The target is arsenate reductase from Legionella.

Target sequence: MQKITIYHNPRCSKSRKALELLQNKGISPVIIEYLKTPLDMEQLKVLRAHFALKDFVRVNESIFKELGLSLDNEKGVLQAMLKEPILMQRPIITFKNKAVIGRPPEKVLELLD

Starting minibinder sequence: MSERERAERRAERVLRILERSFDLDQEDKEELKRIIVELIMNPENAEKYIKELIKNFGGMFTDYKLSLLSPEFERIFYRLLAEQ

The two are predicted to dock like this:
Amino acid sequence: MQKITIYHNPRCSKSRKALELLQNKGISPVIIEYLKTPLDMEQLKVLRAHFALKDFVRVNESIFKELGLSLDNEKGVLQAMLKEPILMQRPIITFKNKAVIGRPPEKVLELLD
Amino acid sequence: MSERERAERRAERVLRILERSFDLDQEDKEELKRIIVELIMNPENAEKYIKELIKNFGGMFTDYKLSLLSPEFERIFYRLLAEQ
Repeated sequence: MQKITIYHNPRCSKSRKALELLQNKGISPVIIEYLKTPLDMEQLKVLRAHFALKDFVRVNESIFKELGLSLDNEKGVLQAMLKEPILMQRPIITFKNKAVIGRPPEKVLELLD
Repeated sequence: MSERERAERRAERVLRILERSFDLDQEDKEELKRIIVELIMNPENAEKYIKELIKNFGGMFTDYKLSLLSPEFERIFYRLLAEQ
């Protein structure tokens, strides 16, 4: 049976709330703390394929601007994300061939429909 | 400086302290700032706004961060948290 996976940042309130919502439904997801166990490029590309680039990367944060990144350069964004996983939007929740970004956290429940 | 402008400055100070421990997006910071400003401006309704903090941000304030604004807000926070 396929399991729900959450790409989790425990310092992010939305990520913590999304995990709580799953657990309240009796679900024990696979939890990946991607800041501690970084994703490789293949894993990033699999997640990236589910979303528009502007939604997958944290474009409004200072690190995006400080690194001089542009949404016009997807390869450069993904390469930067490999080195700086904090650039990835969170939480990301996957189930089967579906994925959501839990912002707002209640979007995680859409995977259960 | 107006009363609201002073409240906004206090809220921003609390946000900077929270950012030391939490990874907040700009949207999260805007939401927190609004709630904290309303708490400061409307202390007679403190329970309402502290409930909103607990609901939307959980236990982010468990390390005495609300005491930066008022010891009374800290007391209300822990009472409400225990009631959950």

All structures and effects on binding are inferred from computed predictions, not measured.

## Design 1

Binder Leu24 changes to Gln and Asp28 to Val. Leu24, in a loop, grazes target Glu61 and Arg90, while Asp28, in helix 2, forms salt bridges with target Lys14 and Arg103. If these edits are applied, predicted binding falls sharply. No reliable pose remains, possibly because valine cannot pair with those positive charges, although either edit could be responsible.

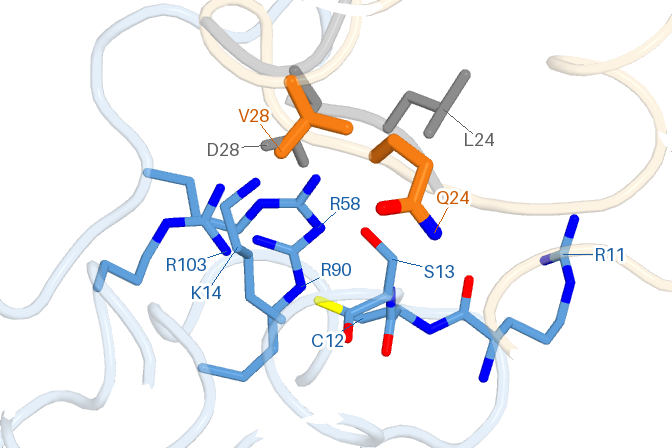
Leu24 to Gln and Asp28 to Val on the earlier pose, with old side chains gray, new ones orange and target residues, including Lys14, Arg90 and Arg103, blue. Throughout, dashed lines are the polar contacts of just the one model drawn; the discussion ignores those that don't recur across predictions.

## Design 2

Binder Leu24, which only skims the target, changes alone to Phe. Relative to the running best, still the starting sequence, the predicted effect is reduced binding. The binder's placement becomes uncertain, suggesting that the loop depends on leucine's size and shape.

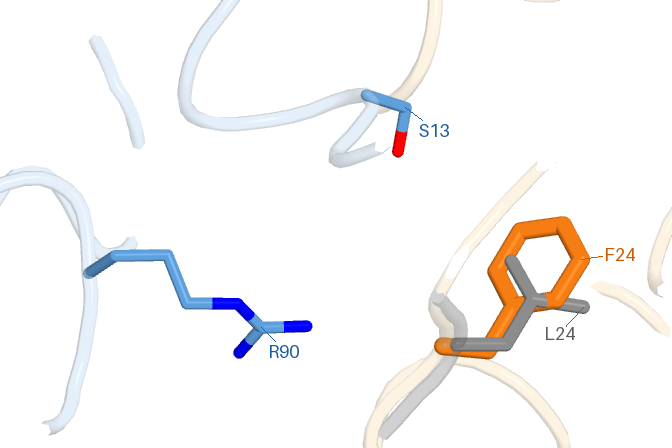
Leu24 to Phe, with target Ser13 and Arg90.

## Design 3

In binder helix 1, Glu19 and Arg20, both brushing target Arg11, change to Gln. The pair seems not to matter for predicted binding and is not kept. Both glutamines stay peripheral, which probably explains why the charges can be removed together.

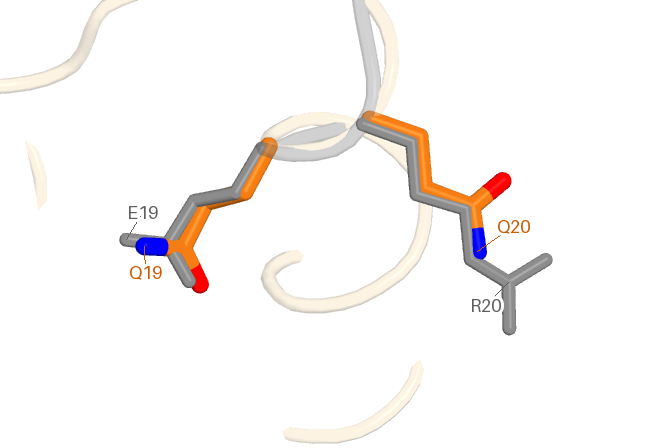
Glu19 to Gln and Arg20 to Gln, with no target residue close enough to draw.

## Design 4

Binder Leu24 changes to Asp and Asp25 to Thr. Leu24 makes little contact, but Asp25 forms salt bridges with target Arg58, Arg90 and Arg103. When these edits are introduced, the modelled complex is weaker. It has no dependable pose, so an acid at position 24 apparently cannot make up for losing both original side chains.

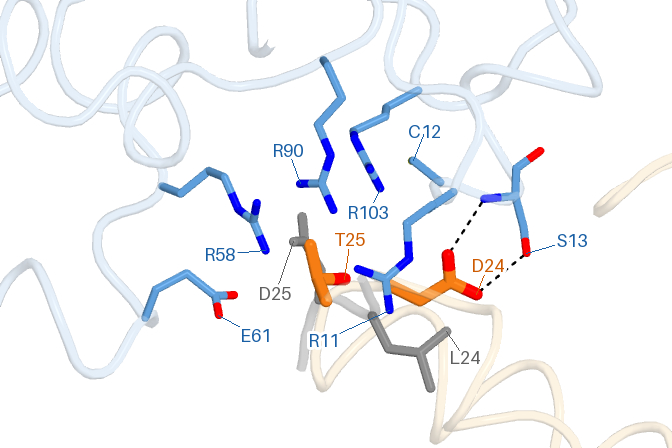
Leu24 to Asp and Asp25 to Thr, with target Arg58, Arg90 and Arg103.

## Design 5

Binder Arg20 changes to Lys and Ser21 to Glu. The former grazes target Arg11, and the latter makes a backbone hydrogen bond to it. In this variant, predicted binding is about as strong as in the running best, which stays in place. The hydrogen bond persists, presumably because it does not need the serine side chain.

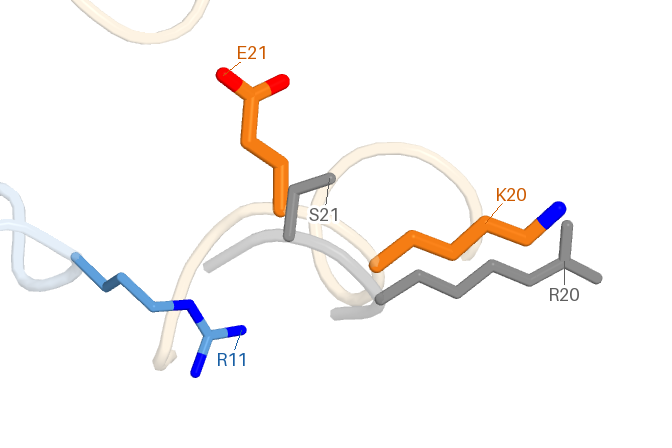
Arg20 to Lys and Ser21 to Glu, with target Arg11.

## Design 6

In a later binder loop, Phe57 changes to Tyr and Gly58 to Asp. Phe57 lightly touches target Ser13 and Lys14, and Gly58 has no consistent partner. This variant is predicted to bind better and becomes the running best.

Tyr57 rests against target Ser13, Asp58 forms a salt bridge with target Lys17, and binder Asn56 gains a backbone hydrogen bond to target Ser13. Closer packing and charge pairing may both contribute.

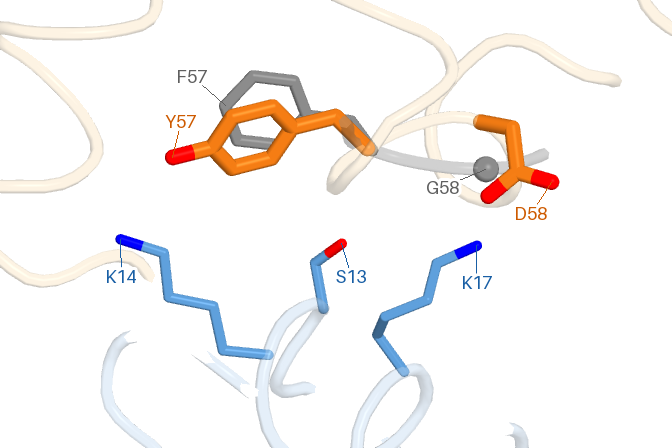
Phe57 to Tyr and Gly58 to Asp, with target Ser13, Lys14 and Lys17.

## Design 7

Binder Glu27, which skims target Arg103, changes to Gln, and Met60, which lies against target Ser13, changes to Ile. If both edits are made, binding is expected to go down.

Gln27 loses its contact, while Ile60 still meets target Ser13. Elsewhere, binder Asp25 loses a hydrogen bond to target Gln89 and packing against target Arg103, and binder Asp28 stops packing against target Lys14. The cost may therefore come from unsettling these acids.

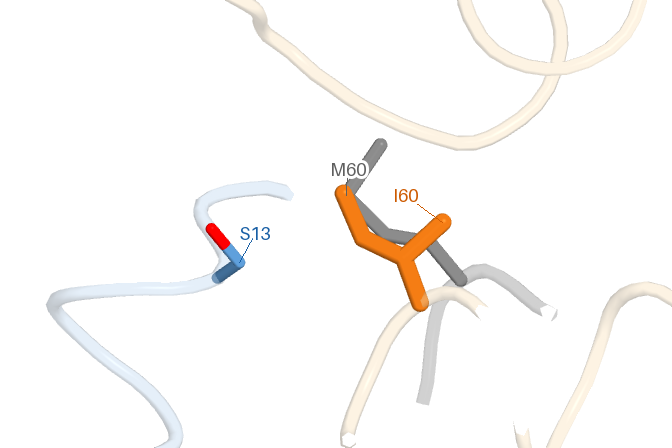
Met60 to Ile, with target Ser13.

## Design 8

Binder Arg16, which has no stable contact, changes to Lys, and Gln26, which makes a backbone hydrogen bond to target Glu61, changes to Glu. The computed effect is to reduce binding relative to the running best. Glu26 keeps the bond but brings a negative charge near target Glu61, making repulsion a likely cause.

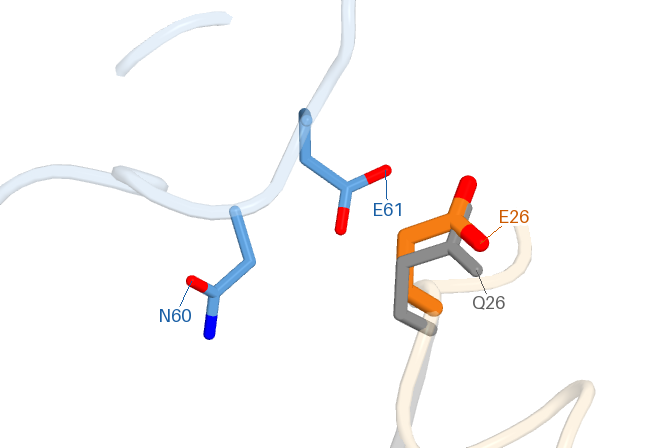
Gln26 to Glu, with target Asn60 and Glu61.

## Design 9

Binder Arg16, off the interface in helix 1, changes alone to Lys. The edit appears neutral for predicted binding and is not carried forward. Lysine likewise finds no partner, which points to Gln26 to Glu as the liability in design 8.

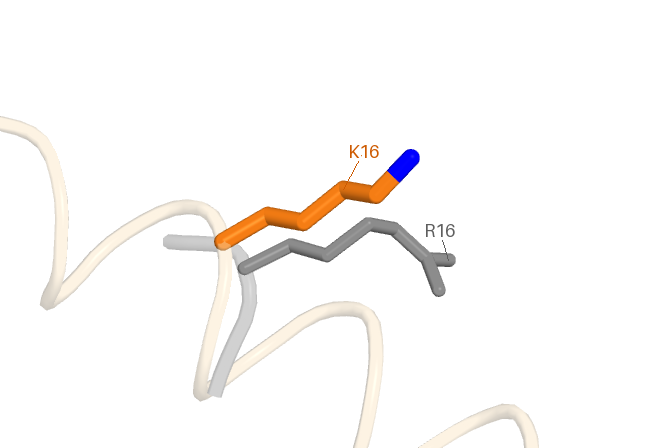
Binder Arg16 to Lys, with no target residue within drawing range.

## Design 10

Binder Glu19, at the fringe of target Arg11, changes to Arg. With this charge reversal, the modelled complex is essentially no tighter or weaker, and the running best stands. Arg19 remains marginal, probably too loosely engaged for its charge to matter.

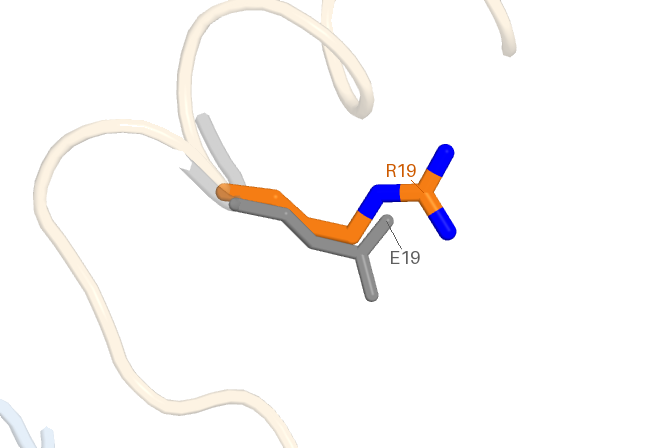
Glu19 to Arg, with no target residue near enough to show.

## Design 11

Binder Val14 changes to Ile and Asn56 to Tyr. Val14 has no regular target contact, while Asn56, in helix 3, makes a backbone hydrogen bond to target Ser13 and lies against target Pro105. In this variant, predicted binding is far stronger than in the running best, and both edits are kept.

Tyr56 packs against target Lys14, Pro105 and Glu106 and hydrogen-bonds to that glutamate. Its broad ring and hydroxyl offer a plausible explanation, but Ile14, though still off the interface, could contribute from within the binder.

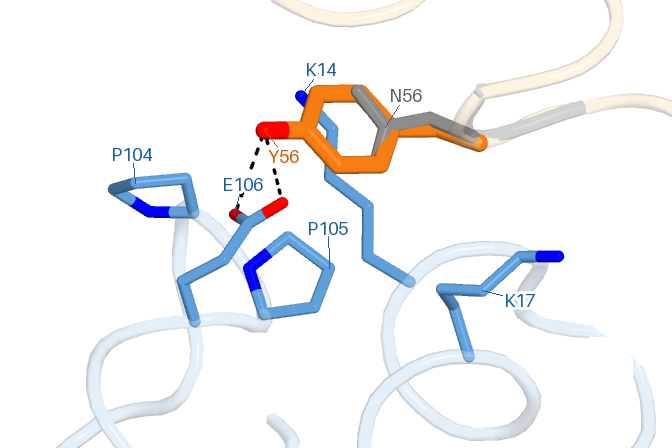
Asn56 to Tyr, with target Lys14, Pro105 and Glu106.

## Design 12

Binder Phe22 changes to Tyr and Asp25 to Trp. Phe22 brushes target Arg11, whereas Asp25 engages target Arg58, Gln89, Arg90 and Arg103. This variant is predicted to bind far worse. No credible pose emerges. As in design 4, losing the acid among the arginines is a likely cause, though neither design isolates it.

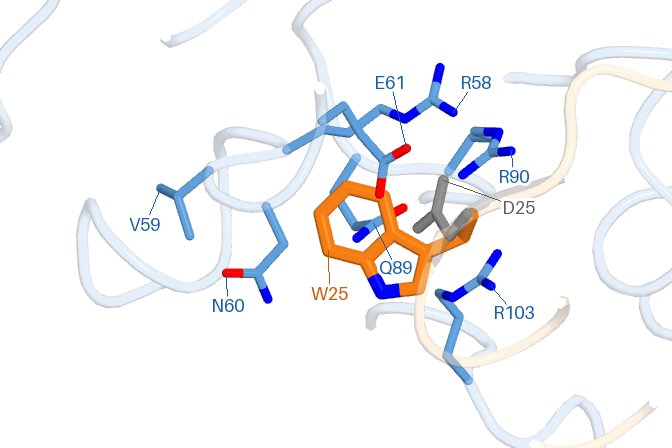
Asp25 to Trp on the earlier pose, with target Arg58, Gln89, Arg90 and Arg103.

## Design 13

Binder Leu24, now grazing target Arg58, Glu61 and Arg90, again changes to Phe. If the edit is applied to this running best, predicted binding drops steeply. The pose is again unresolved. Leucine's sparse contacts do not explain this, but it may help position the flanking aspartates.

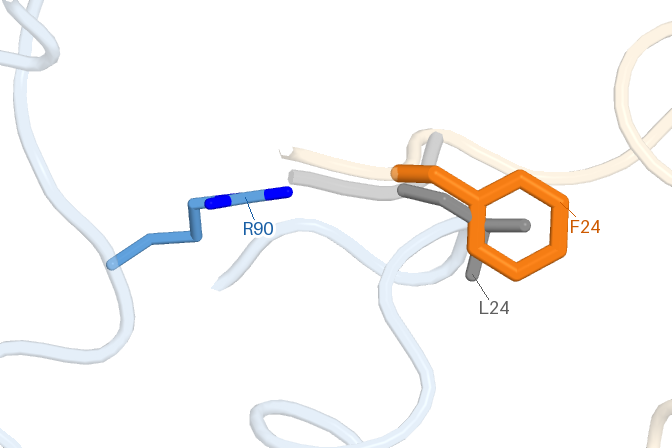
Leu24 to Phe, with target Arg90.

## Design 14

Binder Ser21 changes to Tyr and Asp28 to Gln. Ser21 has a backbone hydrogen bond to target Arg11, and Asp28 pairs with target Lys14 and Arg103. The predicted effect is a large reduction in binding. The binder cannot be placed reliably. Loss of the charge at position 28 would fit design 1, although tyrosine's bulk may also interfere.

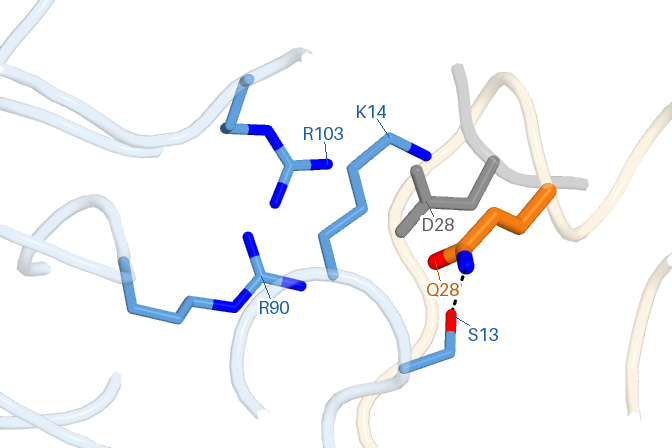
Asp28 to Gln, with target Lys14 and Arg103.

## Design 15

Binder Asp23 changes to Tyr and Tyr57 to Ser. Asp23 hydrogen-bonds to target Asn9 and the Arg11 backbone and forms salt bridges with target Arg58 and Arg90. Tyr57 contacts target Ser13 and Lys14. The pair seems to hurt predicted binding severely. No trustworthy pose remains, plausibly because a charged anchor and an aromatic packing surface disappear together.

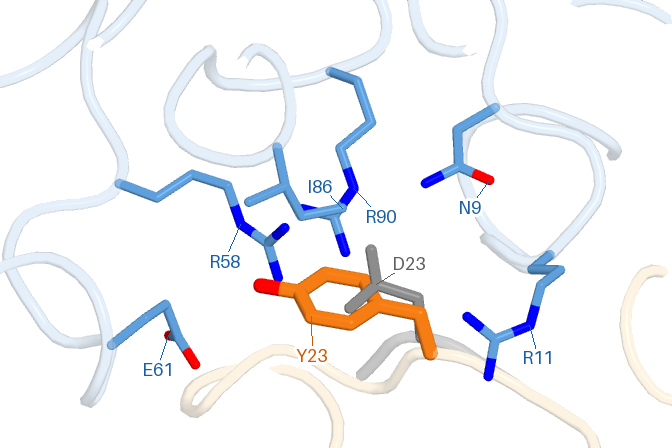
Asp23 to Tyr on the earlier pose, with target Asn9, Arg11, Arg58 and Arg90.

## Design 16

Binder Asp28, paired with target Lys14 and Arg103, changes to Glu. When this edit is introduced, the predicted complex is weaker.

Its salt bridges survive, and binder Glu19 gains a backbone hydrogen bond to target Arg11. However, binder Asp25 loses its hydrogen bond to target Gln89, and binder Glu31 and Tyr56 lose contacts with target Lys14. The longer side chain may disturb this network, suggesting that length matters as well as charge.

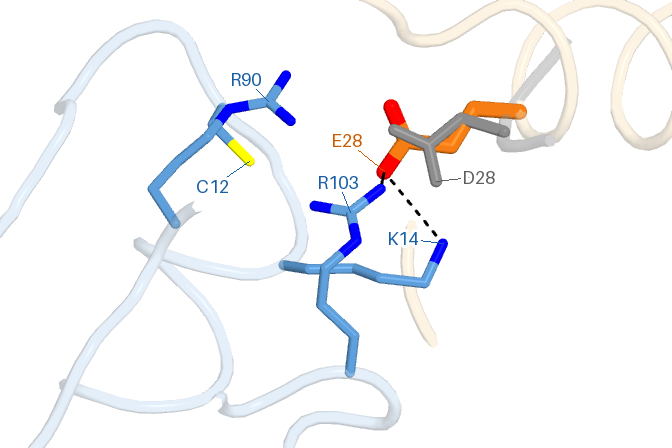
Asp28 to Glu, with target Lys14, Arg90 and Arg103.

## Design 17

Binder Gly59, in helix 4 and without a lasting target contact, changes to Lys. In this variant, modelled binding is stronger than in the running best, and the edit is kept.

Lys59 makes a backbone hydrogen bond to target Glu20, as does binder Ile54 to target Lys17, and binder Tyr57 packs against target Lys14. Binder Tyr56 gains target Pro104 but loses its packing against target Lys14 and Pro105 and its hydrogen bond to target Glu106. The benefit may reflect a resettled backbone once flexible glycine is replaced.

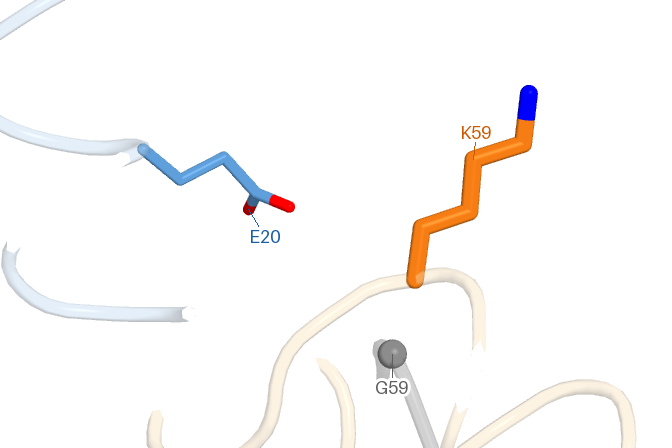
Gly59 to Lys, with the old binder laid onto the new pose beside target Glu20.

## Design 18

Binder Tyr56, lying against target Pro104 and Glu106, reverts to Asn, and Lys59, hydrogen-bonded to target Glu20, changes to Pro. The variant is expected to bind about the same and is not adopted.

Asn56 makes only glancing contacts, while Pro59 rests against target Glu20. Either tyrosine is dispensable in this arrangement, or proline offsets its loss.

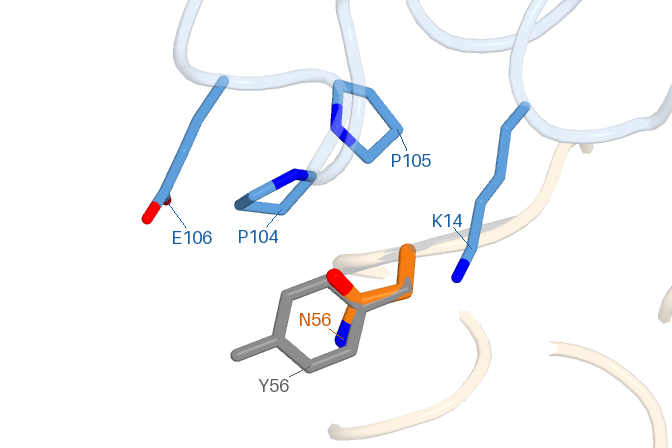
Tyr56 to Asn, with target Lys14, Pro104, Pro105 and Glu106.

## Design 19

Binder Lys65, in helix 4 with no persistent target contact, changes to Met. If this edit is applied, predicted binding goes up, and the variant becomes the running best. Met65 also stays off the target, so contacts do not explain the gain.

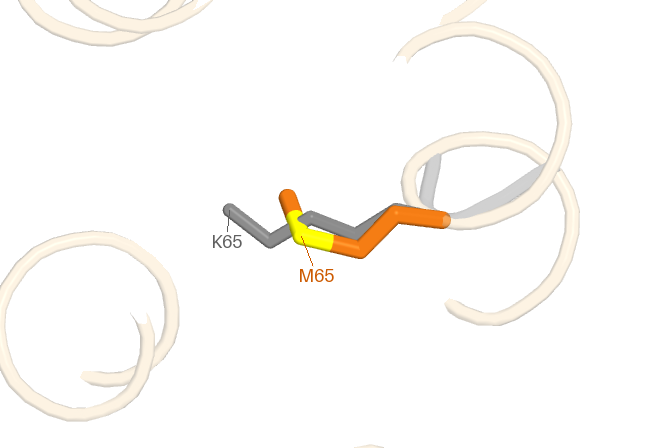
Lys65 to Met, with no target residue close enough to draw.

## What the predictions favor

Design 19 is the overall best and is predicted to bind far better than the start, with a confidently modelled interface. It carries Val14 to Ile, Asn56 to Tyr, Phe57 to Tyr, Gly58 to Asp, Gly59 to Lys and Lys65 to Met.

Final sequence: MSERERAERRAERILRILERSFDLDQEDKEELKRIIVELIMNPENAEKYIKELIKYYDKMFTDYMLSLLSPEFERIFYRLLAEQ

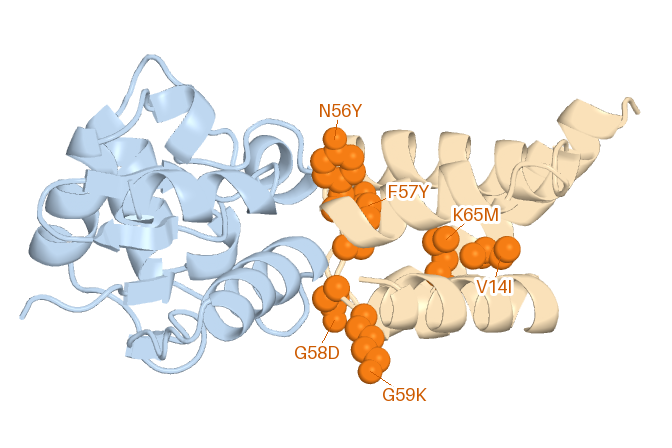
The final complex, with the target pale blue, the binder pale orange and side chains that differ from the start as orange spheres.

The predictions favor short acids facing the target's basic patch. Binder Asp23 and Asp25 pair with target Arg58 and Arg90, Asp25 and Asp28 with target Arg103, and Asp28, supported by Glu31, with target Lys14. Leucine is preferred at binder position 24 despite its slight contact.

Binder residues 54 to 61 form a second contact region. Here Lys55 pairs with target Glu106, Tyr56 meets target Pro104, Tyr57 covers target Ser13 and Lys14, and Asp58 now pairs with target Arg16. The models favor tyrosine at 57 together with an acid at 58, and lysine over glycine at 59, while the need for tyrosine at 56 is less certain. Binder Ile14 and Met65 are retained without a clear interface role.

Binder positions 19 and 20 tolerate the polar replacements tried. The predictions argue against phenylalanine at 24, an acid at 26 beside target Glu61, and a longer acid at 28. On the evidence of paired edits, they also disfavor combining Gln27 with Ile60 and removing the negative charge at 23, 25 or 28.